Scientist: How does a small helical binder grip a surface made largely of strands, where oily side chains lie among charged ones? It has to cover the former without stranding the latter away from water. Our target is a DUF2314 domain-containing protein from Aeromonas.

The target sequence: MKPYKLTNAEEKAAAFPNTFKLPDAEARASLGPGIYAKLGFEPCIENCPTERMWVLVLNRLEGQPYLYEGILKNDPEFFPPEMLSCYDVVHFSPEHILDILRP

The starting minibinder: MKGLRKIFSKKEIRELIKKAKSGHGAVKALVQIVKAKQDSPSVTEEQKEVLFKLLQIIVSPKNSLSVIIKTLEKAYKQ

Predicted complex (target, then binder):
Amino acid sequence: MKPYKLTNAEEKAAAFPNTFKLPDAEARASLGPGIYAKLGFEPCIENCPTERMWVLVLNRLEGQPYLYEGILKNDPEFFPPEMLSCYDVVHFSPEHILDILRP
Amino acid sequence: MKGLRKIFSKKEIRELIKKAKSGHGAVKALVQIVKAKQDSPSVTEEQKEVLFKLLQIIVSPKNSLSVIIKTLEKAYKQ
């Protein structure tokens, strides 16, 4: 059981088109190893804020419910370490991507 | 995995194998150690690529811990 949900960035951008912008859909669908993706981590804890954190992409998945797997690059500020911490494995898809950093 | 013995000593590979055999949390522990080595000033850019490939193997759902242990044991014997 995951202690969080990922923000659906596509839905957020559709809801707030003048203030919230995403990378192009093709860019979000074409990440590879070594690229960073920013994700919104929504805790399943009352009164705990969403945190936007970077994930280092390690693998593109095949035939899986998620397109990407990577590792969290930051320790969260508000998640207890036992729920989510730096280097935890994160699975995600293009709709979850808030931003891309190509180092 | 070619090149691991140029990056990790036999003692360090033995410790990685020990961590891989530790059960729950083994993947995260391995990631922490490999990432720390990758970020150290002692590794070349070529060695960083070897370590990145090792990270990919460690986290991939296609690989069990036994596959990871066998990979490390092969490097230990080099």

Colleague: Every structure and binding outcome here is computed rather than measured.

Scientist: In binder helix 2, V31 touches target I71 and Y87, and Q32 also rests on Y87. Would binding be better or worse after V31I and Q32N?

Colleague: Far worse, by prediction, with no reliable bound arrangement. Reshaping both side chains may upset the fit around Y87. The start remains our working design.

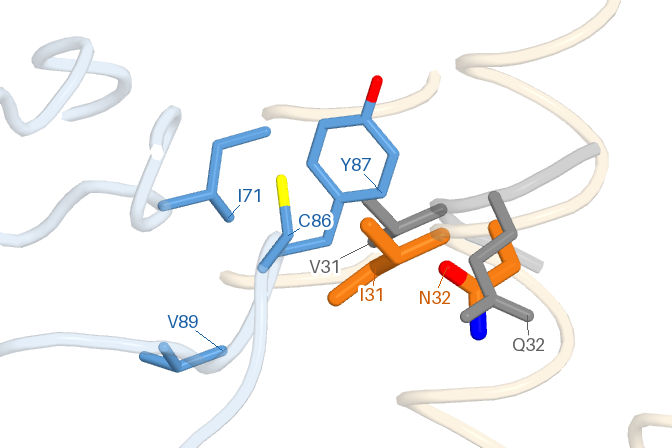
V31I and Q32N near target I71 and Y87, with old side chains gray, new ones orange and target residues blue. In every panel, a dashed line is a polar contact in that particular model; the text follows the consensus of the predictions, so the two can differ.

Scientist: In helix 3, F52 covers target P33, G34 and L58, while V59 meets target L58, E69 and V89. Would you expect F52W with V59R to loosen the hold?

Colleague: Yes, the predicted hold loosens greatly, and the binder's placement becomes uncertain. Both replacements may be too bulky.

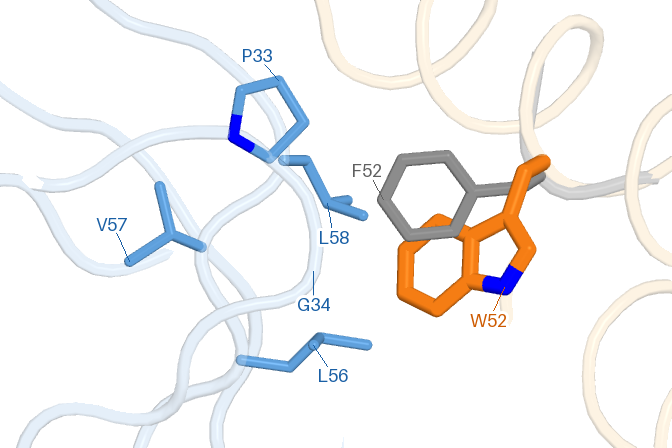
F52W beside target P33, G34 and L58.

Scientist: Binder V27, in helix 2, only grazes target V89. True or false: V27M, with F52G over the target's G34 patch, strengthens binding.

Colleague: False; modelled binding gets much weaker, without a clear docking position. Glycine probably leaves that patch bare and makes the helix floppier.

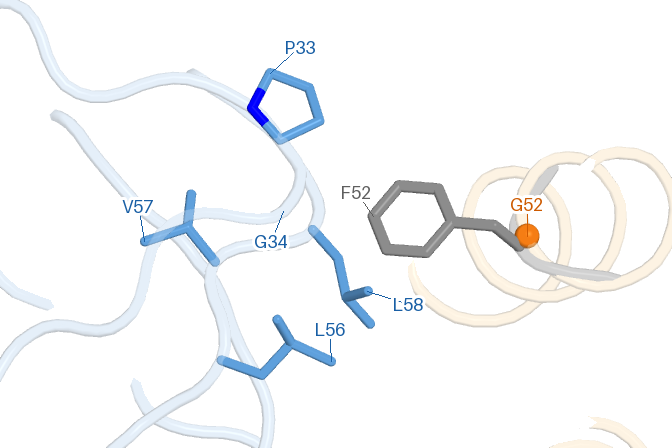
F52G beside target P33, G34 and L58.

Scientist: D39 in helix 2 brushes target Y87, and the binder's loop residue P61 touches target L61. Tell me whether D39I and P61V, together with F52V, affect binding.

Colleague: They seem to: predicted binding weakens sharply. No dependable complex emerges, so contacts cannot tell us why.

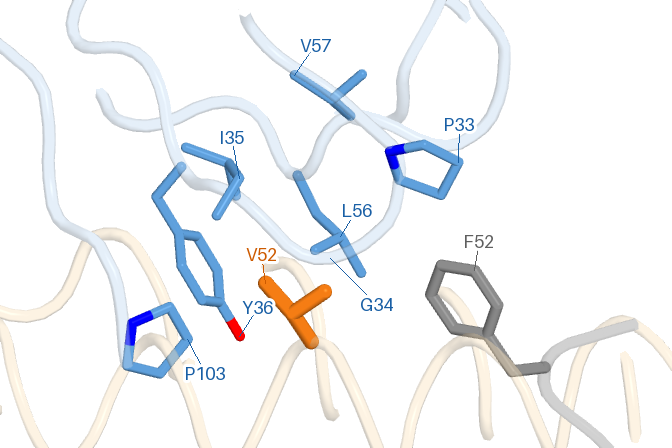
F52V near target P33, G34 and L56.

Scientist: K35 in helix 2 lies on target Y87, close to target K73. I57 in helix 3 makes no lasting contact. Better or worse after K35W and I57E?

Colleague: Better, the prediction says, and both enter the working design. W35 lies against target L56, K73 and Y87, and binder K28 now touches Y87 too. The ring plausibly buries more surface while removing repulsion between lysines. E57 still makes no lasting contact, though its contribution cannot be separated.

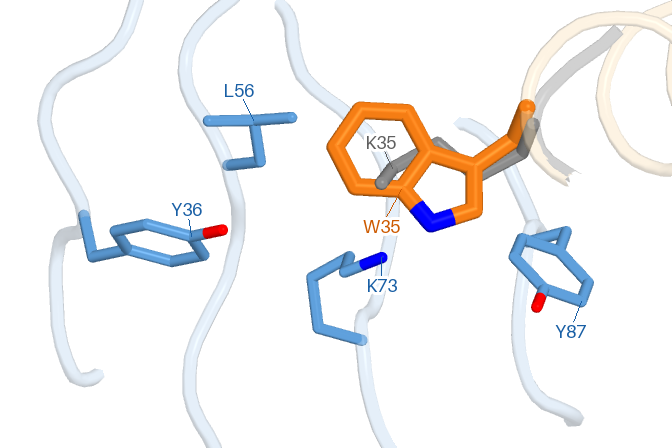
K35W among target Y36, L56, K73 and Y87.

Scientist: Q56 in helix 3 touches target L58 and N59, hydrogen bonding to the backbone of the first and, through its own backbone, to the second. Would Q56K, with F52Y a turn away, loosen the hold?

Colleague: Yes, the computed hold is far looser, with no settled placement. Lysine may fail to replace glutamine's hydrogen bonding, and tyrosine's hydroxyl may be awkward to bury.

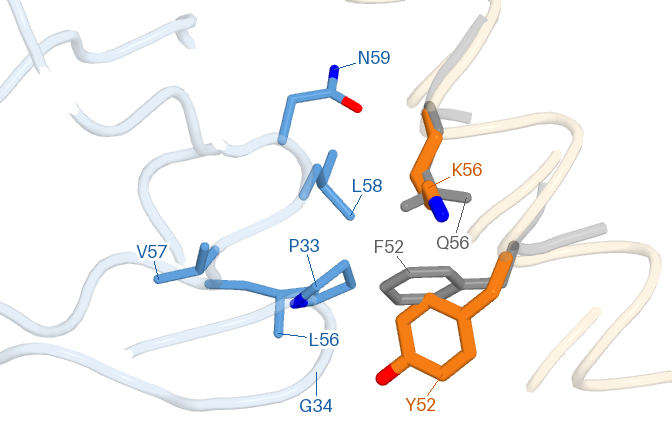
F52Y and Q56K near target G34, L58 and N59.

Scientist: Binder L55, like its neighbor Q56, leans on target L58. True or false: L55W with Q56T strengthens binding.

Colleague: False; expected binding drops steeply, and the geometry is unresolved. Tryptophan could crowd L58, while threonine is probably too short to reach its backbone.

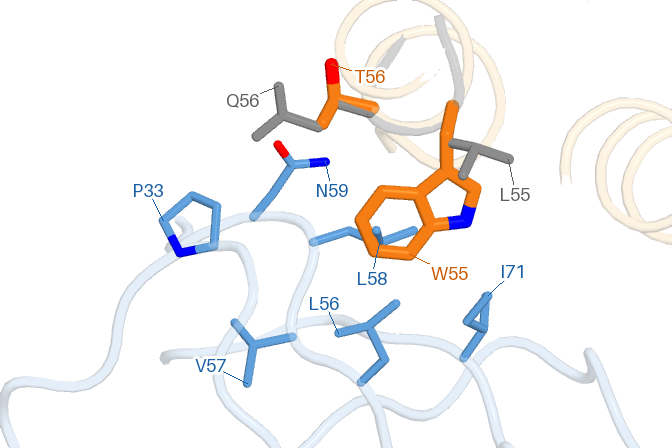
L55W and Q56T near target L58 and N59.

Scientist: K28 in helix 2 forms a salt bridge with target D88, hydrogen bonds to S85 and touches Y87. Tell me whether K28M, with V59L over target L58 and V89, affects binding.

Colleague: It seems to: binding weakens greatly in the model, which finds no convincing fit. Methionine cannot form the salt bridge, although leucine's shape could also matter.

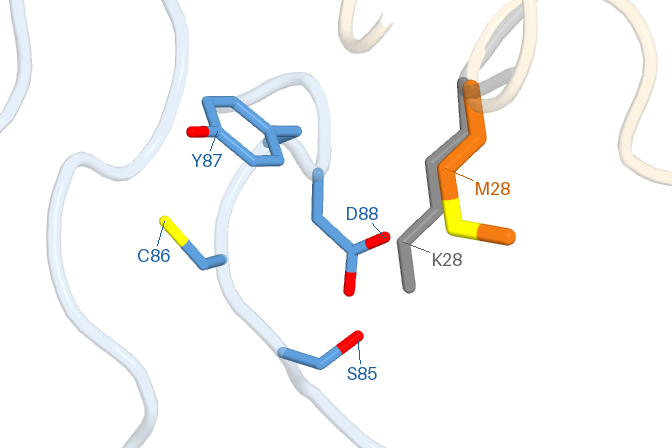
K28M beside target S85, Y87 and D88.

Scientist: K28R keeps the charge beside target D88. Better or worse when combined with F52N and L55P, both at contacts with target L58?

Colleague: Much worse, apparently, with no trustworthy complex predicted. Proline likely disrupts helix 3, and asparagine gives up oily surface, so this says little about arginine.

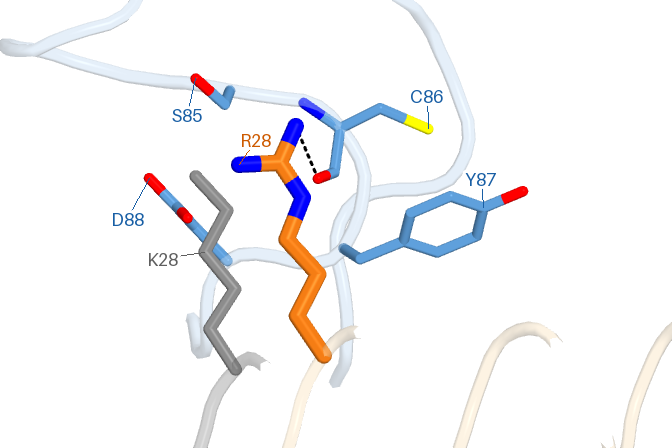
K28R beside target S85, Y87 and D88.

Scientist: At those same contacts, would you expect K28G, F52P and L55N to loosen the hold?

Colleague: Yes, severely, and the prediction cannot place the binder reliably. The salt bridge is impossible, and helix 3 presumably suffers from both proline and lost hydrophobic surface.

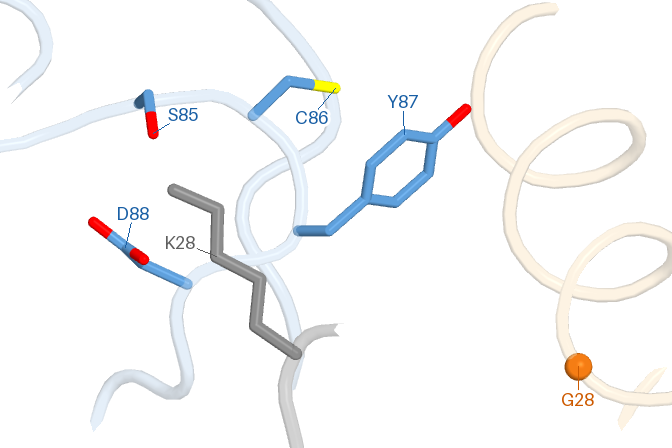
K28G beside target S85, Y87 and D88.

Scientist: True or false: K28R by target D88, with Q56F at the hydrogen bond to target L58, strengthens binding.

Colleague: False; computed binding is far weaker, with no clear arrangement. Phenylalanine's side chain cannot make that bond, and arginine may fit differently despite its charge.

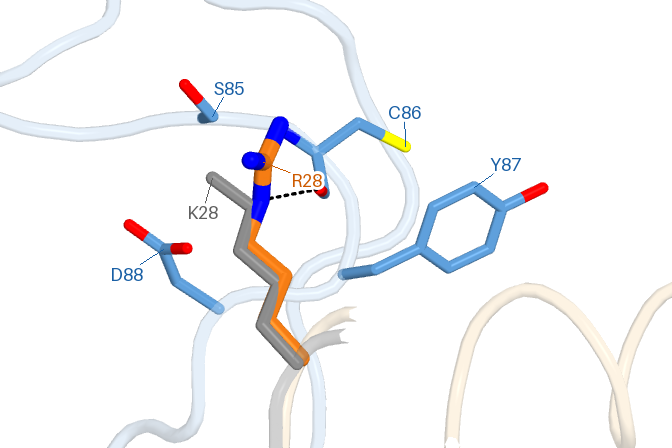
K28R near target S85, C86 and D88.

Scientist: Tell me whether K28E, Q32N and V59S affect binding. The old residues meet target D88, Y87 and the L58 patch, respectively.

Colleague: They seem to: predicted binding falls a long way, leaving the docking uncertain. Glutamate probably repels D88, and serine offers L58 little to lie against.

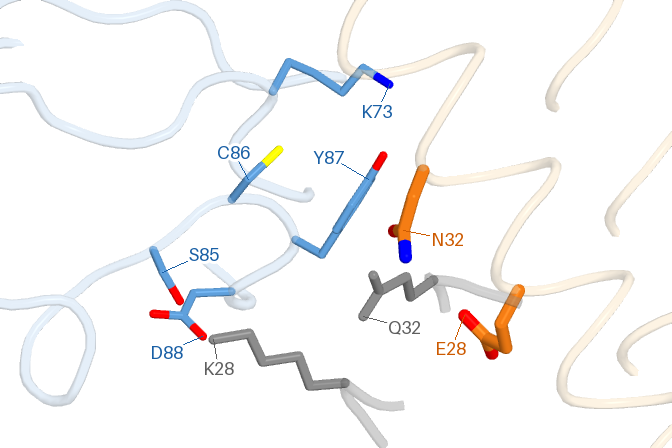
K28E and Q32N near target Y87 and D88.

Scientist: Binder V31 still touches target I71 and Y87, Q32 touches Y87, and F52 covers P33, G34 and L58. Better or worse after V31I, Q32N and F52I?

Colleague: Better, by prediction, so all three join the working design. I31 rests on target Y87, N32 touches and hydrogen bonds to it, and I52 covers target G34, L56 and L58. Binder W35 gains packing and a hydrogen bond with target Y36. K28 trades its hydrogen bond with target S85 for one to the C86 backbone and stops packing against D88, while Q56 loses its backbone bond to target N59.

V31I and Q32N fare badly in the first round, so their effect seems to depend on context. Isoleucine at 52, the presence of W35, or both may let the helices settle differently.

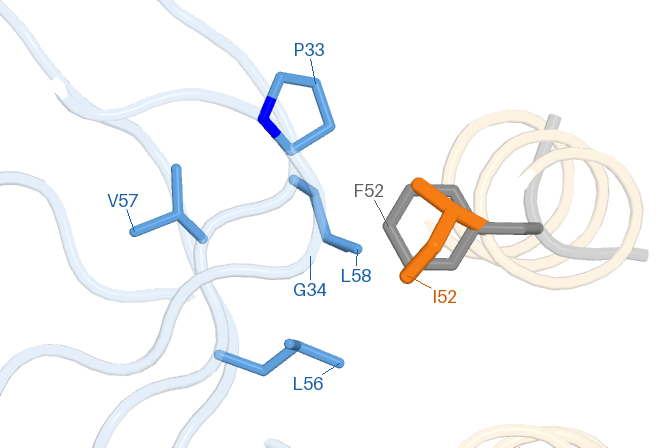
F52I beside target G34, L56 and L58.

Scientist: Binder V59 now touches only target L58, and T71 in helix 4 has no consistent partner. Would V59I with T71I loosen the hold?

Colleague: No, the modelled hold tightens, and both mutations are kept. I59 reaches target E69 and V89 as well as L58, so its extra carbon plausibly fills a gap. Binder position 71 still has no consistent partner, but an indirect contribution is possible.

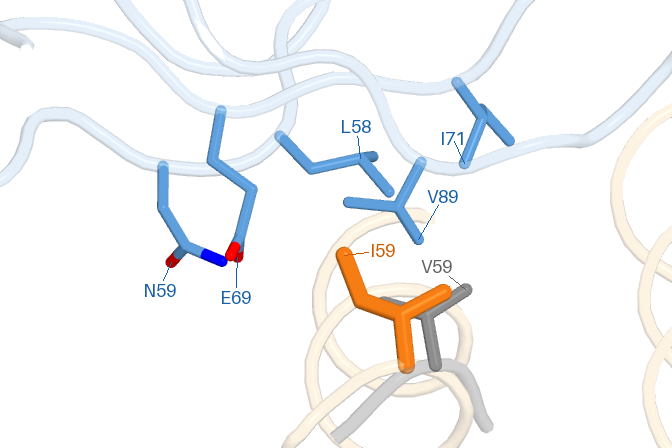
V59I among target L58, E69 and V89.

Scientist: Binder N32 hydrogen bonds to target Y87. W35 hydrogen bonds to target Y36 and nestles among Y36, L56, I71, L72, K73 and Y87. True or false: N32E with W35K strengthens binding.

Colleague: False; predicted binding gets much weaker, with no credible placement. Lysine likely gives up the ring's packing and restores repulsion with K73, while glutamate may disturb the bond to Y87.

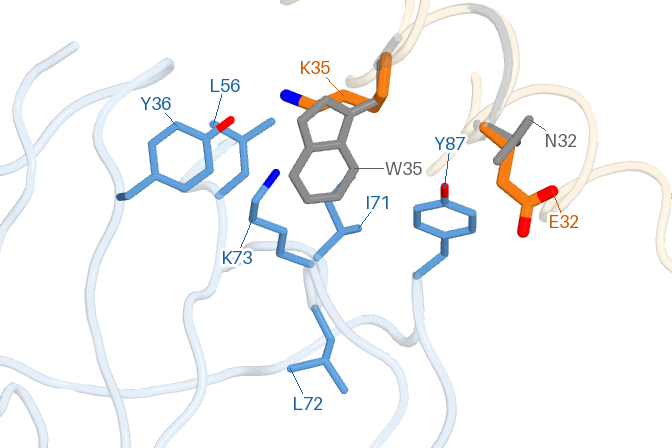
W35K and N32E near target Y36, K73 and Y87.

Scientist: Tell me whether I31A and W35A affect binding. They trim a contact with target Y87 and remove that nestled ring.

Colleague: They seem to: computed binding weakens greatly. A31 has no stable contact, while A35 touches target Y87 and makes a backbone hydrogen bond to K73. Binder A36 gains contact with Y87, and Q38 and D39 hydrogen bond to K73 and Y87, respectively. But Y87 loses K28's packing and N32's hydrogen bond, and binder I52 leaves target G34. The new bonds apparently cannot repay the lost hydrophobic burial.

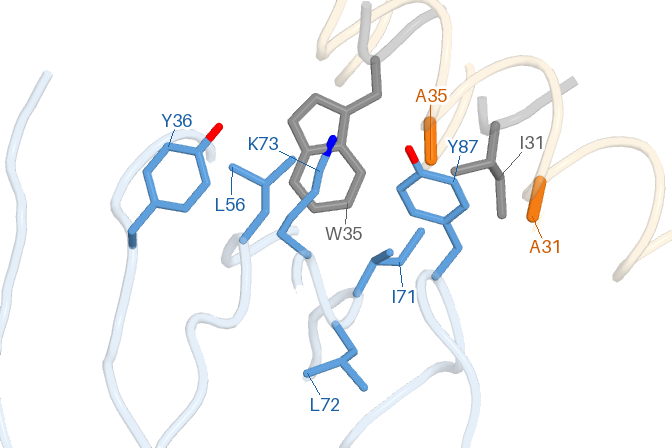
W35A and I31A near target Y36, I71 and Y87.

Scientist: Binder N32, W35 and Q56 hydrogen bond to target Y87, Y36 and L58, respectively. Better or worse after N32K, W35K and Q56V?

Colleague: Far worse, according to the prediction, which yields no firm complex. Those bonds are probably lost, and the lysines bring positive charge toward target K73.

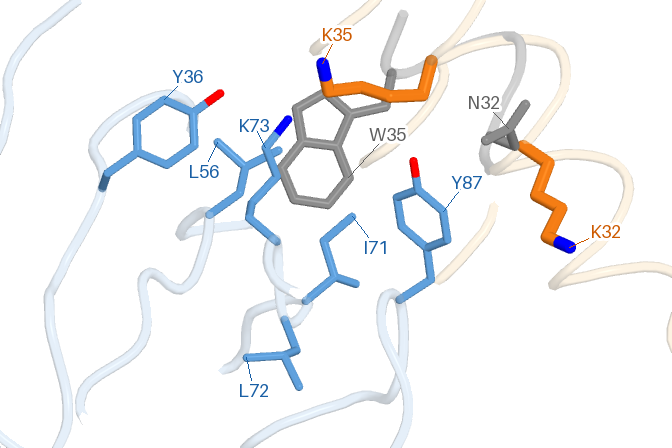
W35K and N32K near target Y36, K73 and Y87.

Scientist: Which design comes out best overall?

Colleague: The working design carrying V31I, Q32N, K35W, F52I, I57E, V59I and T71I. It is predicted to bind far better than the start, with a confidently modelled interface.

Its sequence: MKGLRKIFSKKEIRELIKKAKSGHGAVKALINIVWAKQDSPSVTEEQKEVLIKLLQEIISPKNSLSVIIKILEKAYKQ

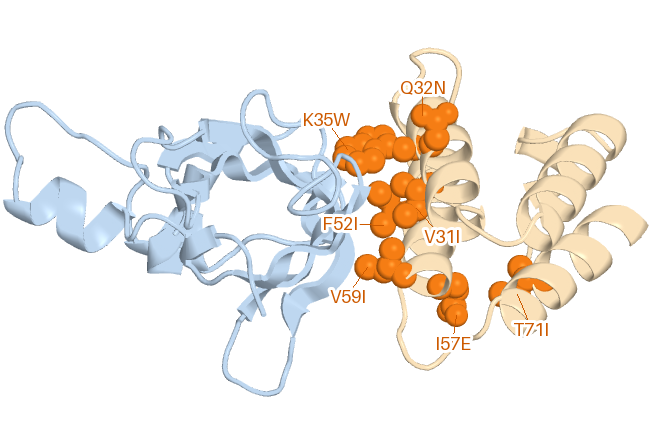
The whole final complex, with the target pale blue, the binder pale orange and side chains that differ from the start as orange spheres.

Scientist: So what does this target want from a binder?

Colleague: Mutations always come in groups here, so individual preferences are inferences. On binder helix 2, the predictions favor tryptophan at 35, among target Y36, L56, K73 and Y87, and lysine at 28 to pair with target D88. Isoleucine at 31 and asparagine at 32 suit target Y87, at least alongside W35 and I52, and binder D39 adds a salt bridge to target K73.

On helix 3, they favor medium-sized hydrophobic side chains around target L58, namely isoleucine at 52 and 59 and leucine at 55, with glutamine at 56 to hydrogen bond to its backbone. They argue against lysine or alanine at 35, losing the positive charge at 28, proline within helix 3, and oversized, tiny or polar replacements at that helix's hydrophobic contacts.